Our target is a CS domain-containing protein from Pseudomonadota: MSWAQSTGHIGHGGGSDGASCIKAKISRFKPEHLATVAPGSEFSFAASGSNGPGHIHVSIKQQPIDVTFEDKETFYLVKGKLPDGIKNTVVRISVMLKSKVSKCDAEDGWLLKVSE

Our starting binder was this nanobody, numbered sequentially along the chain shown: QVQLVESGGGMVQPGGSLRLSCAASGFTFSDSAMSWVRRAPGKGPEWVSTIMKNPDETYYADSVKGRFTISRDNAKNTLYLQMNSLKPEDTALYYCARFKSEDELFSGTAYWGQGTQVTVSS

The site lay largely on the target's strands, where hydrophobic V90 and L111 sat near positively charged R92, with loop residues such as H9, L34 and K61 around them. The binder's framework W47 rested against all three strand residues, and its D62 paired with target K61. Every structure and binding effect here was computed, not measured.

We began in CDR3 with T109->L + Y111->F. The threonine's backbone had hydrogen-bonded to target D108, and the tyrosine had rested on target H9. Predicted binding resembled that of the starting design, which remained the current lead. The leucine only grazed target D108 and the phenylalanine found no steady partner, suggesting that the original contacts mattered little at this stage.

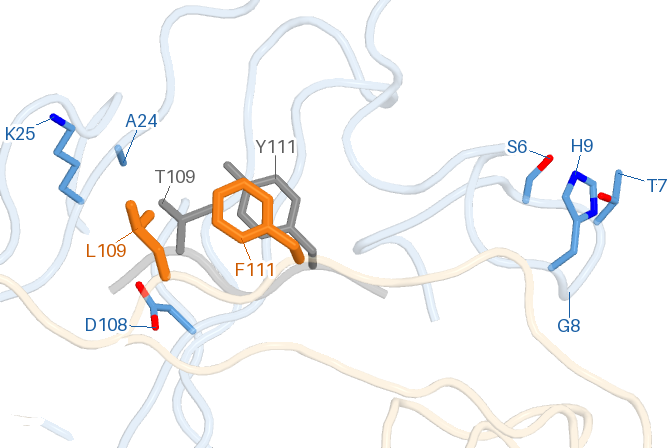
T109->L + Y111->F near target H9 and D108, with old side chains gray, new ones orange and target residues blue. In every panel, a dashed line is a polar contact in that particular model; the text counts only contacts that most of the models share.

Next came F99->D + K100->H, also in CDR3. The phenylalanine had leaned on target R92, while the lysine had no regular partner. Binding was expected to increase, and this mutant became the current lead. The aspartate formed a salt bridge with target R92, and the histidine met target F29. Charge pairing plausibly helped, though neither change was tested alone.

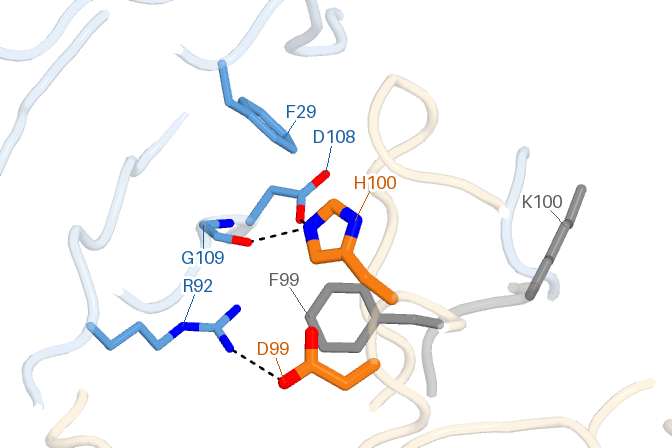
F99->D + K100->H beside target F29 and R92.

T109->Y replaced a threonine that now only brushed target D108. In that event, predicted affinity stayed about level, and the current lead stood. The tyrosine lay against target R92 and hydrogen-bonded to it, so an added contact did not guarantee a gain.

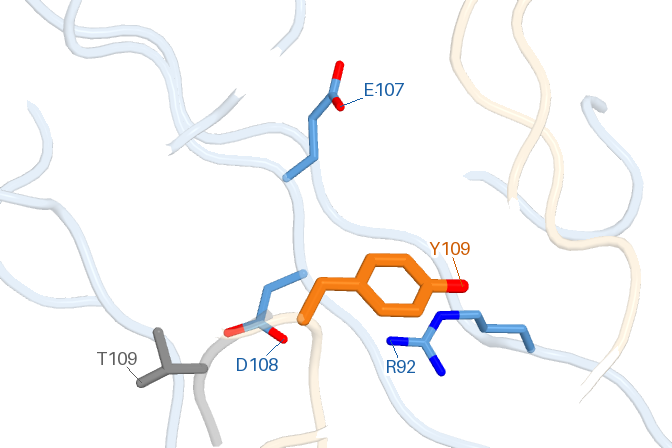
T109->Y near target R92 and D108, with the old binder laid onto the new pose.

In CDR2, Y59->W enlarged a ring that touched target L34, V90, L111 and K113. The binder was now modelled to bind less readily, and the change was dropped. Tryptophan kept target V90 and K113 but lost both leucines, perhaps because its broader ring fitted the patch poorly.

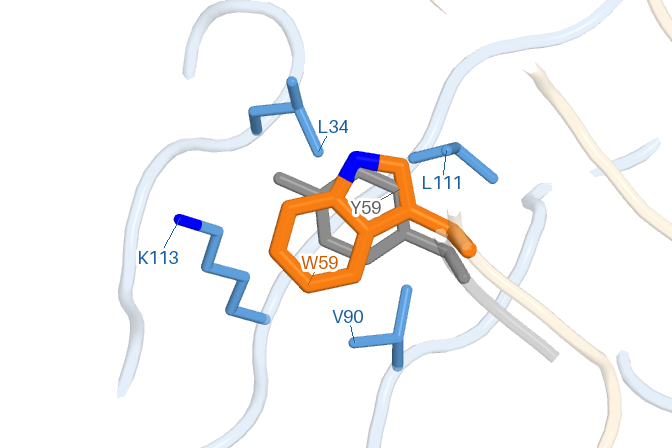
Y59->W among target L34, V90, L111 and K113.

Back in CDR3, D99->H + L105->G replaced the partner of target R92 and a leucine that skimmed target F29 and H33. By prediction, this left the binder holding far less tightly, and both changes were discarded. No reliable pose emerged, so lost charge pairing and a floppier loop were only possible explanations.

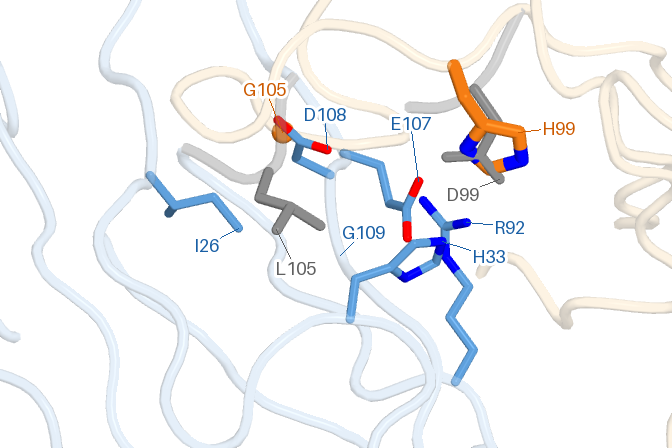
D99->H + L105->G laid onto the earlier design's pose, near target H33 and R92.

S35->D altered a CDR1 serine just within reach of target R92. Its computed binding surpassed that of the current lead, which it replaced. Binder D35 now joined D99 in salt-bridging that arginine, whose broad, charged tip probably suited a pair of carboxylates.

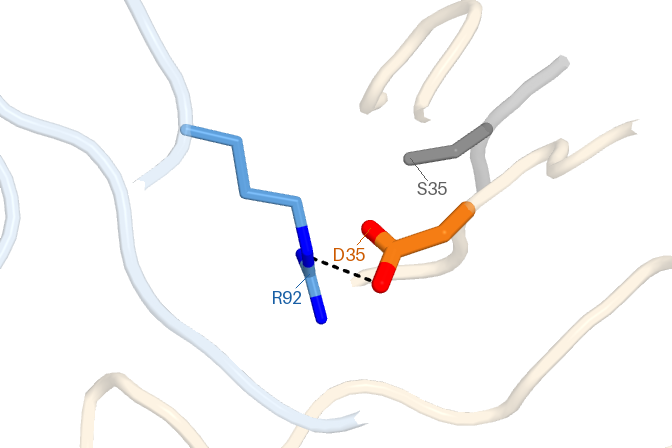
S35->D beside target R92.

M52->Y exchanged the CDR2 methionine lying against target L34. Binding was expected to decrease sharply, so methionine stayed. The tyrosine still touched that leucine and added a hydrogen bond to target H33. The pose moved, but these contacts did not explain the loss.

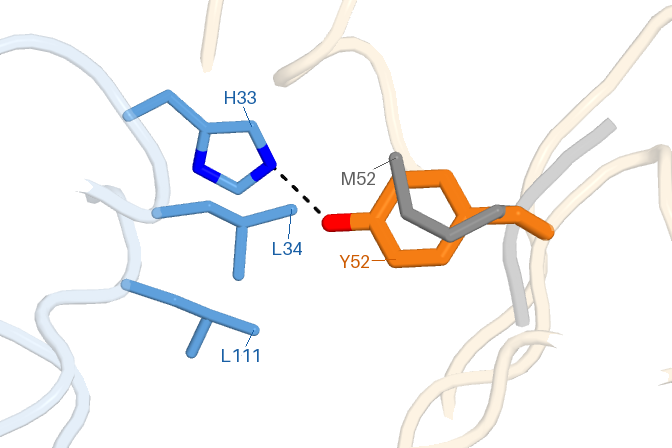
M52->Y with target H33, L34 and L111.

Then came H100->Y + S101->T in CDR3. The histidine by now lacked a steady partner, while the serine touched target H33 and hydrogen-bonded to the backbone of target G109. Predicted affinity fell steeply, and neither change was kept. The mutant could not be placed with confidence; the larger side chains may have crowded the loop, but either could have been responsible.

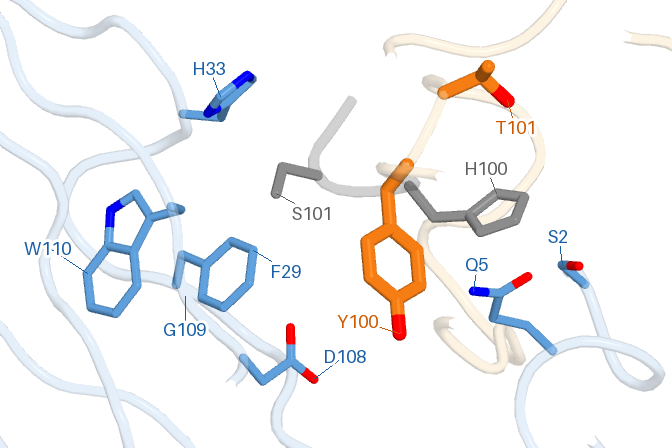
H100->Y + S101->T laid onto the earlier design's pose, near target F29, H33 and G109.

T50->V swapped a hydroxyl for a methyl where CDR2 met target L111. This binder was modelled to bind much less readily, and was set aside. Valine kept the contact, but binder Y59 left target L111 while gaining a hydrogen bond to target K113, and both salt bridges to target R92 vanished. The hydroxyl may have supported that charged arrangement.

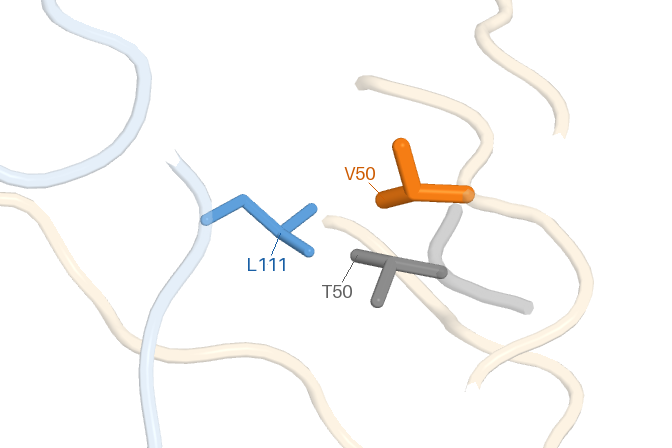
T50->V beside target L111.

G108->A + A110->I enlarged two CDR3 residues, both grazing target D108 and the second also target E107. The pair was predicted to leave the binder holding more tightly, and was carried forward. The new side chains still made only glancing contacts, but binder T109 gained target A106, and binder Y111 gained target C21. Together, the changes may have settled the loop so that their neighbours fitted better.

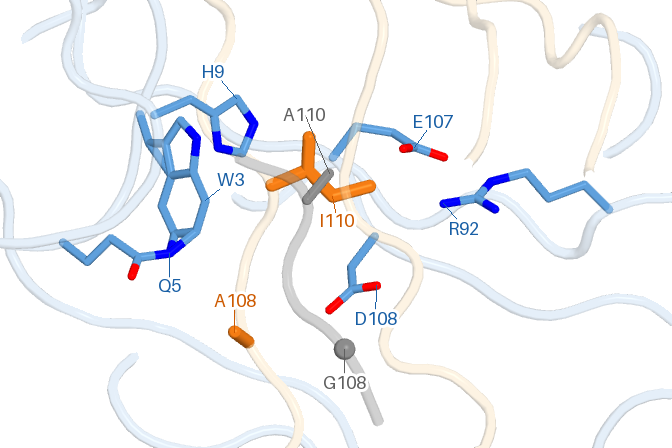
G108->A + A110->I near target H9, E107 and D108.

T109->S trimmed a threonine that now touched target A106 and hydrogen-bonded to the backbone of target A24. Computed binding resembled that of the current lead, which was retained. Serine kept the hydrogen bond and lost the packing, suggesting that the methyl contributed little.

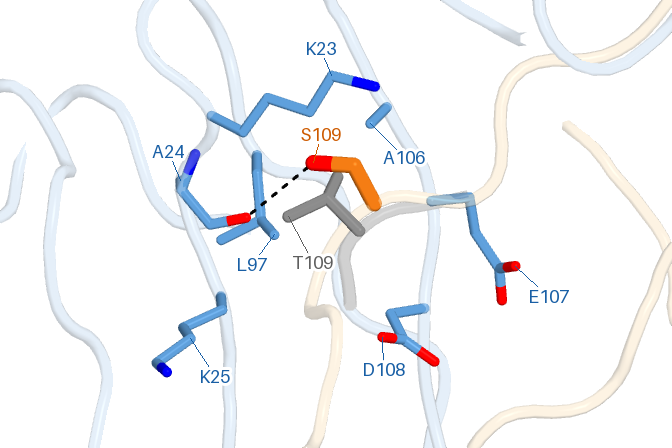
T109->S near target A24 and A106.

D35->S + I110->A restored two starting residues, replacing a CDR1 partner of target R92 and a CDR3 isoleucine that brushed target A106, E107 and D108. Binding was expected to decrease greatly, and the current lead held. The serine made no lasting contact, the alanine skimmed target H9, and binder S101 lost target H33, G109 and W110, although binder H100 gained contacts. Losing the salt bridge probably hurt, but the two changes were not separated here.

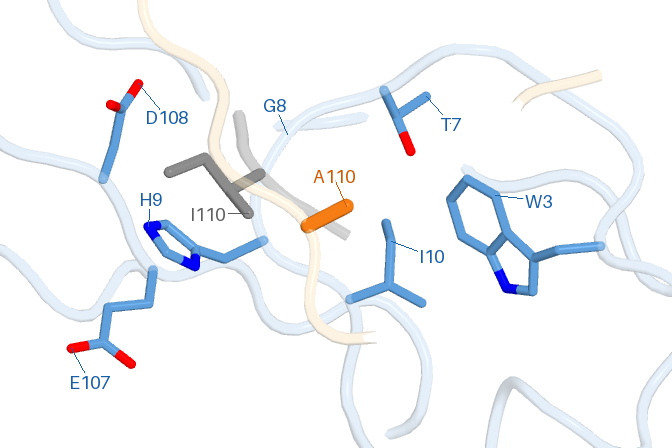
I110->A near target H9, E107 and D108.

T58->I changed a CDR2 residue with no consistent target contact. Predicted affinity roughly stayed put, as did the current lead. Isoleucine found no partner either, which probably explained the tolerance, even though binder Y111 slipped off target C21.

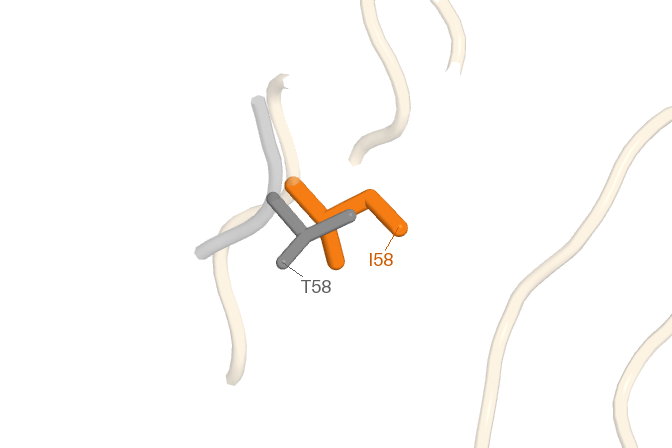
T58->I, with no target residue close enough to draw.

Y59->L removed the CDR2 ring spanning target L34, L111 and K113. The binder was now computed to bind far less readily, so tyrosine remained. Leucine reached only target K113, and both salt bridges to target R92 broke. Since tryptophan had also lost the target's two leucines, tyrosine's particular shape seemed to matter.

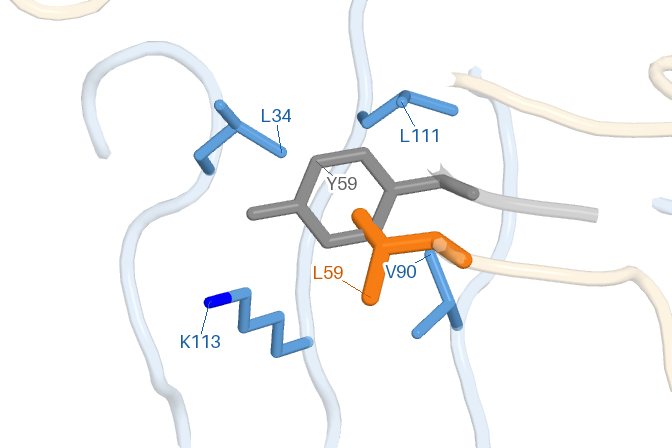
Y59->L among target L34, V90, L111 and K113.

Y111->T shortened a CDR3 residue that rested on target C21 and hydrogen-bonded through its backbone to target H9. In the prediction, this left the binder holding much less tightly, and it was rejected. Threonine merely lay against target H9, and binder D99 lost its salt bridge. An aromatic ring may have steadied the pose, consistent with phenylalanine being tolerated in an earlier pair.

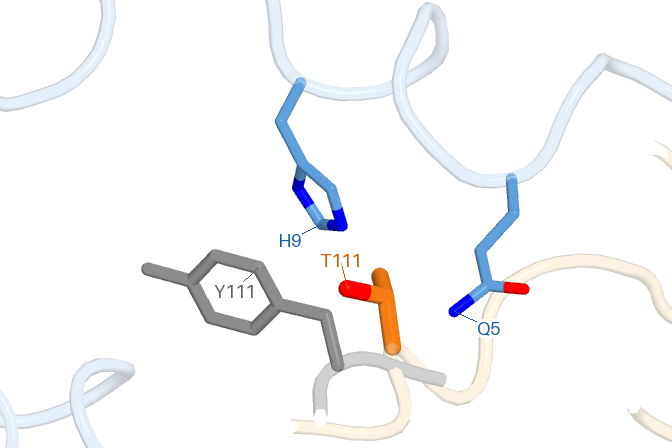
Y111->T near target Q5 and H9, with the old binder laid onto the new pose.

E102->A + T109->F replaced, in CDR3, a glutamate grazing target H33 and the threonine engaging target A24 and A106. Predicted binding trailed that of the current lead, and neither change survived. Alanine had no steady partner. Phenylalanine spread across target I10, K23, C104, D105 and A106, but lost the hydrogen bond, while binder Y111 left target C21. Those losses may have outweighed the packing, though removing the glutamate could also have contributed.

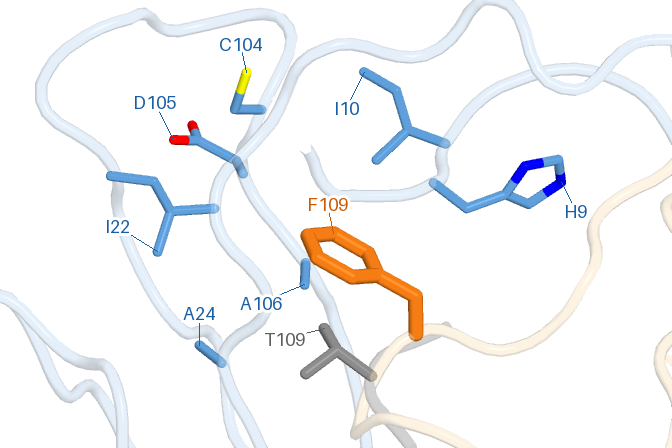
T109->F near target I10, C104, D105 and A106.

The best design, predicted to bind far better than the start, therefore carried S35->D + F99->D + K100->H + G108->A + A110->I: QVQLVESGGGMVQPGGSLRLSCAASGFTFSDSAMDWVRRAPGKGPEWVSTIMKNPDETYYADSVKGRFTISRDNAKNTLYLQMNSLKPEDTALYYCARDHSEDELFSATIYWGQGTQVTVSS

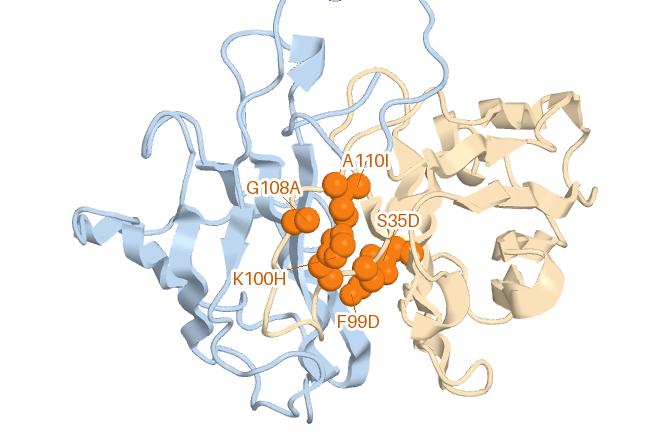
The final complex, with the target pale blue, the binder pale orange and side chains differing from the start as orange spheres.

So what did this target want? Within a moderately confident interface, the predictions favored aspartates at binder positions 35 and 99, both pairing with target R92. Beside them, binder W47, T50, M52 and Y59 covered the hydrophobic patch of target L34, V90 and L111, with a small hydroxyl-bearing residue preferred at 50, flexible methionine at 52 and tyrosine at 59. The framework contacts, including binder W47 and D62, were never varied.

In CDR3, the predictions favored histidine and serine together at 100 and 101, alanine and isoleucine together at 108 and 110, and an aromatic ring at 111. Binder 109 accepted several side chains, and 58 in CDR2 tolerated isoleucine. The changes to avoid were added bulk at binder 52 or 59, loss of the ring at 59 or 111, and anything, however conservative it looked, that disturbed the salt bridges to target R92.